The target was a bacterial protein containing a DUF1851 domain, and the binder was a 125-residue nanobody.

Target sequence: MSGSTTLLIEIGQSWGWTGIAPVQVVKENPFGNLLAQDTNGKYWRLCPEEVSCEIIAESKLELDLLFEDRSFLDDWYMTPLVSLAEDLCGPLPKNRKYHPRVPVVLCGDYGGSNLVTVDQIDQLRFSGDIGRQIKDLPDGSEIELKVVE

Starting nanobody: QVQLVESGGGSVQAGGSLRLSCVASGDTDSIRRVGWFRQAPGKEREGVAALLTKNRVTYYADSVKGRFTVSLDNAKNTVYLQMNSLKPEDTALYYCAAYARRSLGRDIFLPFDYWGQGTQVTVSA

Backbone model:
């Protein structure tokens, strides 16, 4: 099974509750952000550390315009954070991503003991399950996270 | 742009309570989450509590679970930290911080975009 096919299947299984129906992953970054095209030709950014998955472009033309915008490129490549992660954890092995144990959306830090590397598929499963729980909890609920060693 | 101002700090004896306030001004509709952090002398800053503004989901550090409560008053653009059963170990400078969107165009990327100046909490034995 090709890595691209496995990745598409996992996005659907772990993040499909967002409405994403991915047909192609077109770009990824070292923190596991994915840029994916859906069945309607729209483009989504899946962001594990923020536990978010949203349409960012309605067409290829619109996407190309985003990748010409300096502010978007800085946000997508996350260069200062990647440099910090390399200093802390070393270069990424194949199929792994930098991962904040406590998600950034919940006050996790990109540094110190909170930053690790994880298998890309496990990252999608963990972050997608957290996102599903946050969506399903009643308003005002308290989240409990399992601390990852 | 967002400005955050903390208040409500002070001195209290162990077992007491304090309520911190964090008033946000500026582009407050863009705020997606708010966190409370603290830093004691000689220690690293640590996250204490977080609140997601959309659905008010909260998260607490283990050291304060059951004693601290974060809440949001949208009408006043104010986030509160109710601190009960205070211990000397809770003595620290307390900051609120807000995140609107991932920082863009910065040399250093931080998980929160905006920070207050801090308010001191001192808990005596």
């Amino acid at each position: 099974m090709s890595g691209s096919t496995t990745l598409l299947i996992e996005i659907g299984q772990s993040w499909g509750w967002t409405g994403i129906a991915p047909v192609q992953v077109v770009k990824e970054n070292p923190f596991g952000n994915l840029l994916a095209q859906d069945t309607n030709g729209k483009y989504w950014r899946l962001c594990p550390e923020e536990v978010s998955c949203e349409i960012i472009a309605e067409s290829k033309l619109e996407l190309d315009l985003l990748f010409e915008d300096r502010s978007f490129l800085d946000d997508w490549y996350m260069t200062p954070l990647v440099s910090l992660a390399e200093d802390l954890c070393g270069p990424l092995p194949k199929n792994r991503k930098y991962h904040p144990r406590v998600p950034v959306v919940l006050c996790g830090d990109y540094g110190g003991s909170n930053l690790v590397t994880v298998d890309q598929i496990d990252q999608l499963r963990f972050s997608g399950d957290i996102g599903r729980q946050i969506k399903d909890l009643p308003d005002g609920s308290e989240i409990e996270l399992k601390v990852v060693e | 742009q967002v400005q955050l101002v903390e208040s409500g700090g002070g001195s209290v004896q162990a077992g007491g309570s304090l309520r911190l306030s964090c008033v946000a001004s500026g582009d407050t509709d863009s705020i997606r989450r708010v966190g409370w952090f603290r830093q004691a002398p000689g220690k690293e800053r640590e996250g204490v509590a977080a609140l997601l503004t959309k659905n008010r989901v909260t998260y607490y550090a283990d050291s304060v679970k059951g004693r601290f409560t974060v809440s949001l008053d949208n009408a006043k653009n104010t986030v509160y930290l109710q601190m009960n059963s205070l211990k000397p170990e809770d003595t620290a400078l307390y900051y609120c911080a807000a995140y609107a969107r991932r920082s863009l165009g910065r040399d250093i990327f931080l998980p929160f975009d905006y920070w207050g100046q801090g308010t001191q909490v001192t808990v005596s034995a």

The site on the target spanned helical residues such as E50, F72 and D75, a loop running through V104, L106 and C107, and a stretch near the C-terminus around I143. Numbering is sequential along each chain, rather than by an antibody scheme. All structures were modelled, and every statement about binding is a prediction drawn from those models, not a measurement.

Each round altered the incumbent, the best design so far. At first that was the starting nanobody, which could not be placed reliably on the target.

## Round 1: L52H

L52H replaced a CDR2 leucine, whose contacts were unknown, with a more polar ring. The variant ranked worse. It too lacked a dependable pose, so there was no structural explanation.

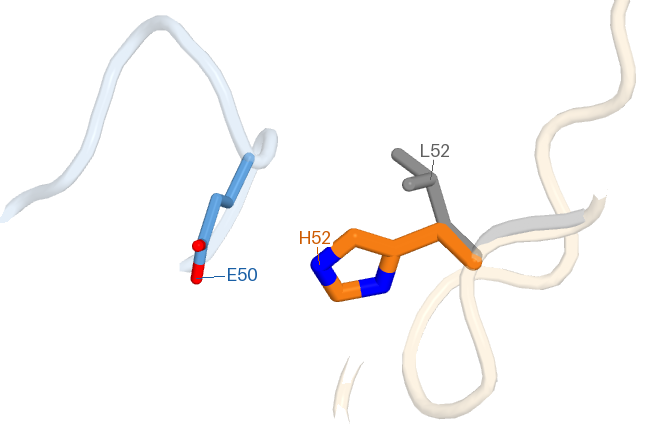
L52H near target E50, with the old binder overlaid on the new pose, the old side chain gray, the new one orange and target residues blue. The close-ups each come from a single predicted structure, whose polar contacts are dashed; the text goes by what most predictions agree on, which may be fewer bonds.

## Round 2: Y99G

In CDR3, Y99G removed an aromatic side chain that had no assignable partner. Predicted binding was weaker, and the placement stayed uncertain. Glycine may have loosened the base of the loop.

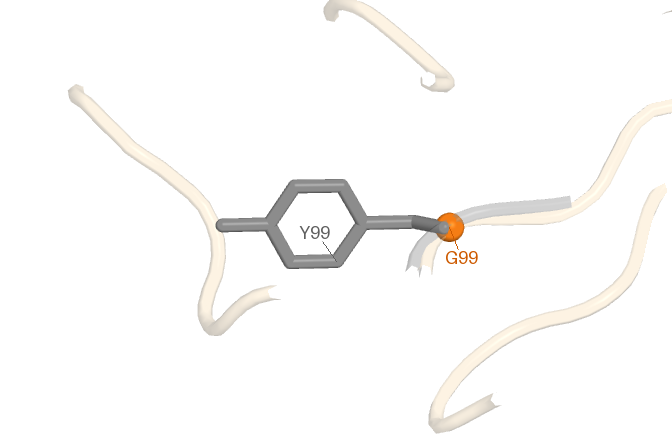
Y99G, with the old binder overlaid on the new pose and no target residue close enough to draw.

## Round 3: Y59R

Y59R exchanged a CDR2 tyrosine, its contacts likewise unknown, for a positively charged residue. This change was expected to hurt. With neither design docked convincingly, the cause remained open.

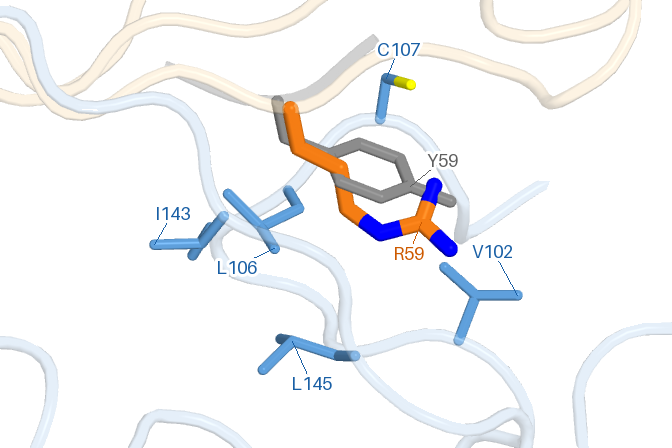
Y59R with target V102, L106, C107, I143 and L145.

## Round 4: V57Q

V57Q put a longer, polar side chain in place of a CDR2 valine with no established contacts. The variant ranked better and became the incumbent. A credible pose now emerged, with Q57 lying against target I143. Glutamine can pack through its methylenes while offering an amide for hydrogen bonds, which may have helped settle CDR2.

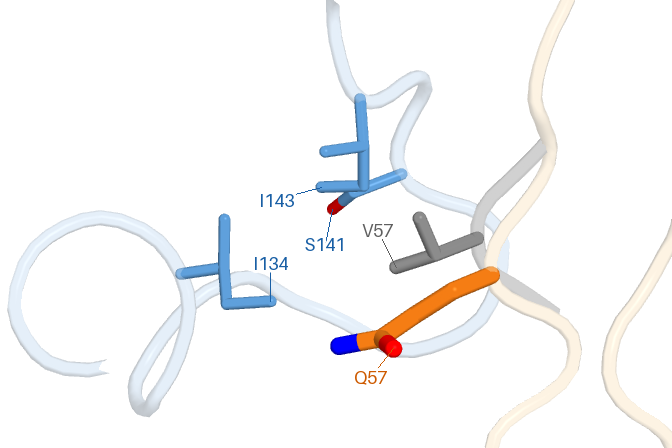
V57Q with target I134, S141 and I143.

## Round 5: P111Q

P111Q replaced a CDR3 proline that rested on target V104 and D109. Predicted affinity was far lower, and the pose was no longer reliable. Proline both supplies a compact nonpolar surface and restrains the backbone, and glutamine probably reproduced neither effect.

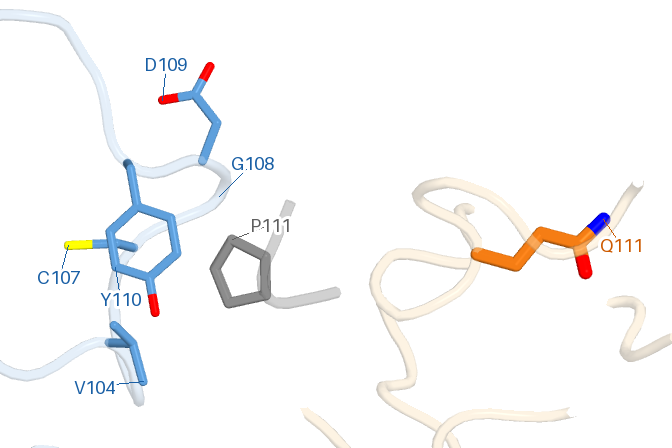
P111Q overlaid on the earlier pose, with target V104, C107 and D109.

## Round 6: Y59E

Binder Y59 now packed against target V105, I143 and L145, and Y59E substituted a carboxylate for its ring. The design ranked far worse and lost its defined placement. Charge of either sign had now fared poorly here, suggesting that this hydrophobic patch favored an uncharged partner.

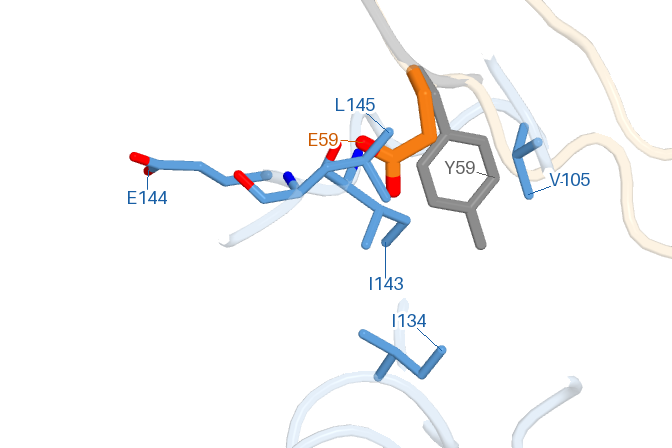
Y59E overlaid on the earlier pose, with target V105, I143 and L145.

## Round 7: R106N

R106N shortened and neutralized a CDR3 arginine that only grazed target D75. Predicted binding was reduced, with no trustworthy pose. The arginine may have contributed through attraction to nearby acidic residues, which does not require tight packing.

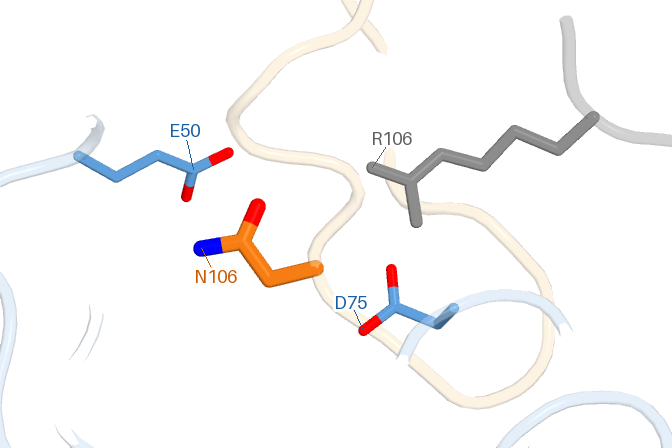
R106N overlaid on the earlier pose, with target E50 and D75.

## Round 8: R56T, S103G and F109N

R56T, S103G and F109N were made together. Binder R56 brushed target G140 and S141, S103 had no consistent partner, and F109 packed against target L81 and L84. The combination ranked far worse, and the model could not place it with confidence. Losing the phenylalanine's contact with the leucines was a plausible cause, but no change was tested alone.

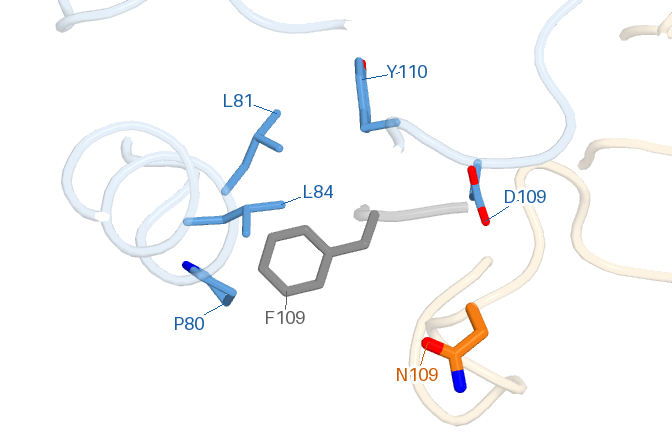
F109N overlaid on the earlier pose, with target P80, L81 and L84.

## Round 9: R106W

R106W offered a large aromatic ring where the nanobody's arginine lightly touched target D75. Predicted binding was weaker, and the docking became uncertain. Neither a small amide nor a bulky ring had substituted for arginine, which pointed to its charge or flexible reach.

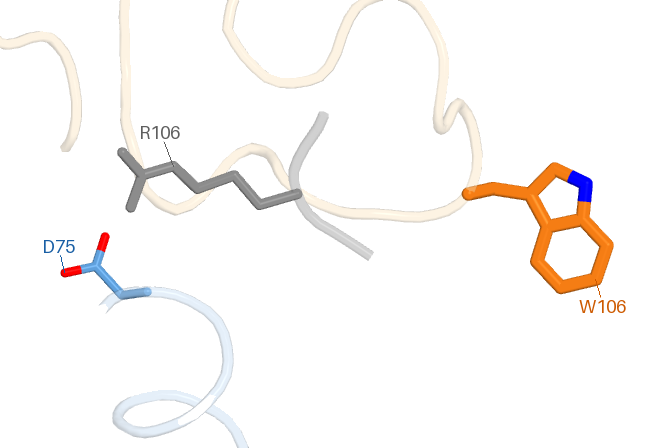
R106W overlaid on the earlier pose, with target D75.

## Round 10: F112G

Binder F112, in CDR3, skimmed target V104, V105, C107 and G108, and F112G removed its side chain. The change was expected to hurt badly. No dependable pose remained. Such light contacts hardly explained the loss; hydrophobic bulk here may have supported the loop itself.

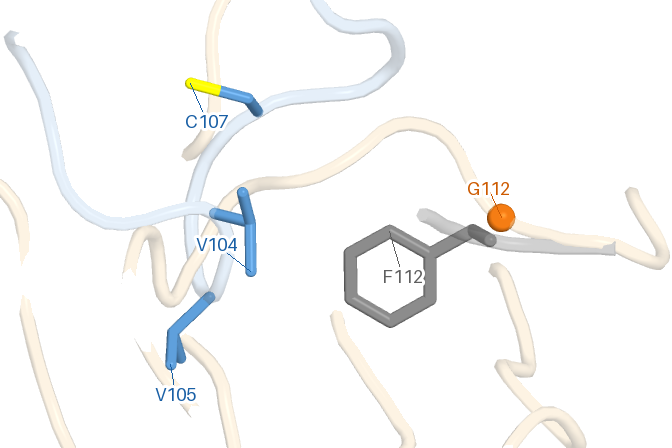
F112G overlaid on the earlier pose, with target V104, V105 and C107.

## Round 11: P111I

P111I replaced the binder proline lying on target V104 and D109 with a branched hydrophobic residue. Predicted affinity was much lower, again without a secure pose. Since polar and nonpolar replacements both fared badly, proline's shape and backbone constraint probably mattered more than hydrophobicity alone.

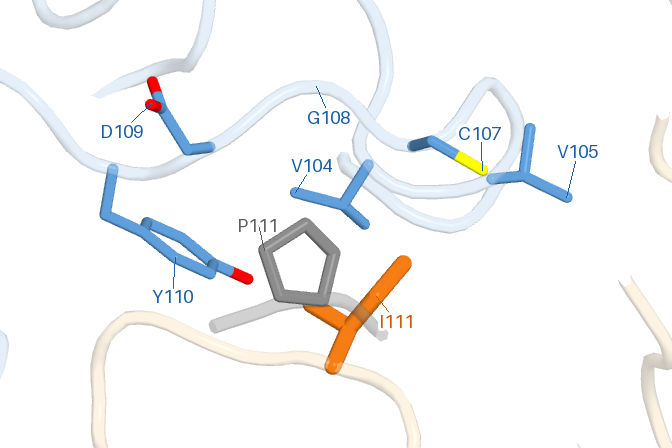
P111I with target V104, V105, C107 and D109.

## Round 12: S103P

S103P stiffened CDR3 at a serine that made no lasting contact with the target. Predicted binding was essentially unchanged, so the incumbent stayed. The proline found no steady partner either, although binder L104 gained packing on target F72 and binder R106 formed a salt bridge with target E50. These additions brought no evident net benefit.

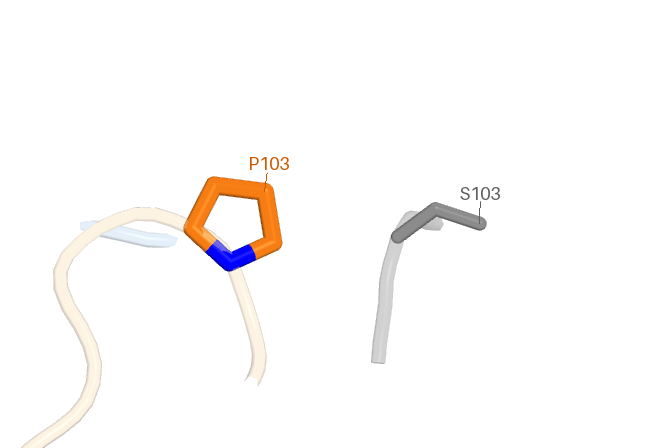
S103P, with the old binder overlaid on the new pose and no target residue close enough to draw.

## Round 13: R33Y

In CDR1, R33Y swapped an arginine at the fringe of target V104 for tyrosine. The variant ranked worse and could not be positioned reliably. That marginal contact explained little, though arginine's charge and hydrogen-bond donors may have been useful.

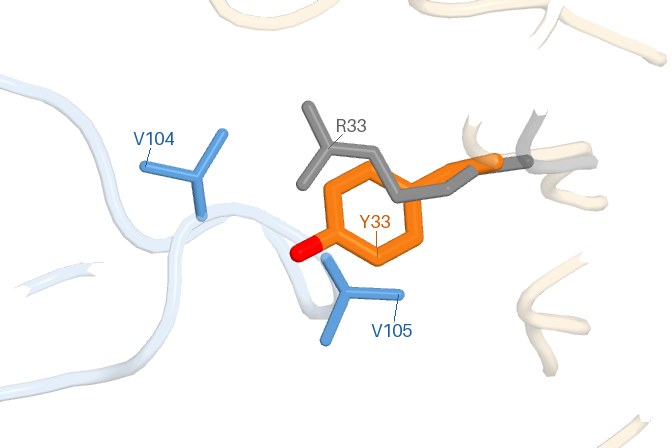
R33Y with target V104 and V105.

## Round 14: Y59W

Y59W enlarged the binder ring that sat on target V105, I143 and L145. Predicted binding was improved, and this design took over as incumbent, retaining Q57. The tryptophan kept the contact with target L145 and otherwise packed on target V102 and L106. A broader aromatic face probably covered the hydrophobic patch better, consistent with the poor showing of arginine and glutamate.

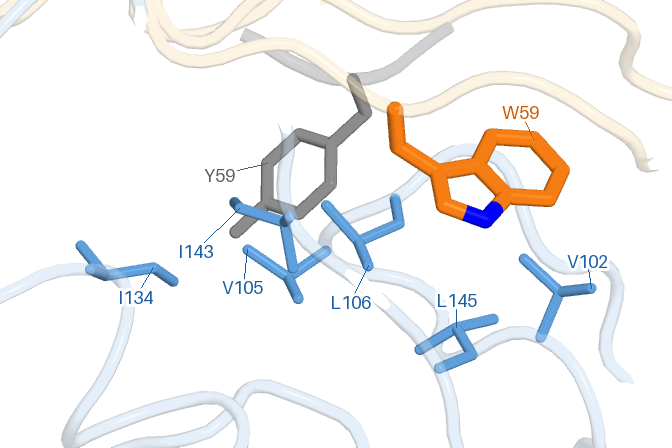
Y59W with target V102, L106, I143 and L145.

## Round 15: G105S

G105S added a small side chain to a CDR3 glycine lying just within reach of target S71 and D75. Predicted affinity was lower. The serine kept only a glancing contact with target D75, and neighboring binder L104 lost its packing on that residue. The loop may have needed glycine's small size or backbone freedom to approach the helix.

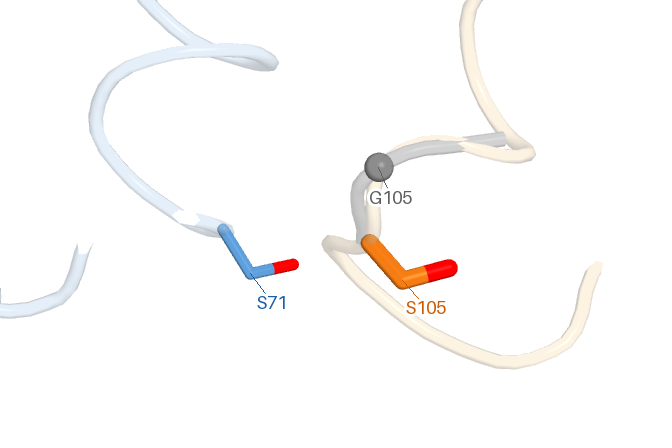
G105S with target S71.

## Round 16: Q57V, Y99R and F112I

Q57V restored the original valine, alongside Y99R and F112I. In the incumbent, Q57 hydrogen-bonded to the backbone of target I134 and L137 and packed on target I134 and I143. Binder Y99 made only slight contact with target E50, while F112 rested on target C107. Predicted binding was far stronger, and all three changes were kept.

The pose shifted. Binder R99 formed a salt bridge with target E50 and packed on target E50 and V104; V57 still lay on target I143, and I112 had no steady target contact. Binder R33 gave up its own salt bridge with E50, instead hydrogen-bonding to the backbone of target V104 and V105 and packing on target C107. Binder N55 and L104 lost their packing on target D139 and D75, respectively.

Plausibly, R99 took over the acidic partner and freed R33 for the target loop, while isoleucine kept enough bulk to support CDR3. No change could be credited individually, however, and valine at 57 had earlier ranked below glutamine.

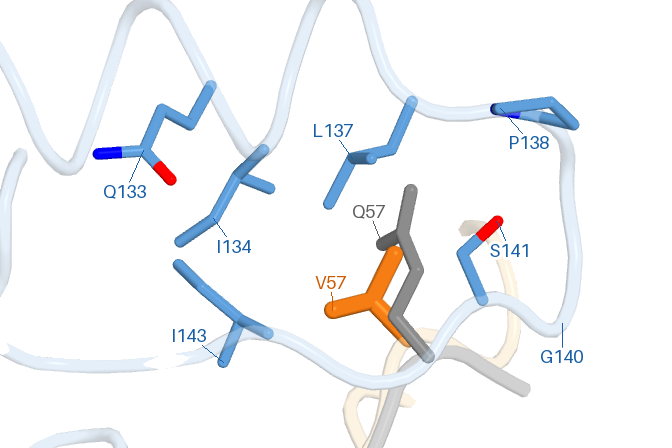
Q57V with target I134, L137 and I143.

## What the predictions favor

The round 16 design was the best overall. It ranked far better than the start, had a confident modelled interface, and differed only by Y59W, Y99R and F112I.

Final nanobody: QVQLVESGGGSVQAGGSLRLSCVASGDTDSIRRVGWFRQAPGKEREGVAALLTKNRVTWYADSVKGRFTVSLDNAKNTVYLQMNSLKPEDTALYYCAARARRSLGRDIFLPIDYWGQGTQVTVSA

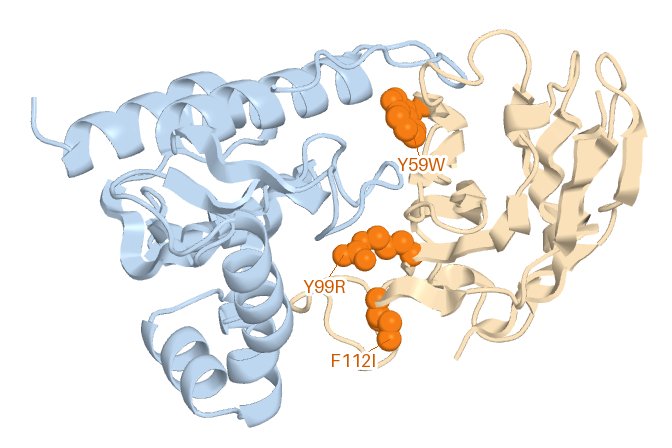
The final complex, with the target pale blue, the binder pale orange and side chains differing from the start as orange spheres.

The predictions favored a large aromatic at binder position 59, covering target V102, L106, I143 and L145. Binder L52 and V57 extended that nonpolar surface, and T58 paired its backbone with target S141 and I143. In CDR3, hydrophobic I108 and F109 lay on target F72, with L110 on target M78.

Acidic target residues were best matched by arginines: binder R99, R102 and R106 paired with target E50, D75 and E62, respectively, while binder R33 bonded to the target loop's backbone. In the framework, binder R45 and K65 formed salt bridges with target D109 and E144. Many of these contacts were never tested individually.

The models also preferred proline at binder position 111, which ended up on target E50, glycine at 105, and a hydrophobic side chain at 112. They argued against charge at 59, histidine at 52, glycine at 99 or 112, and giving up the arginines at 33 and 106.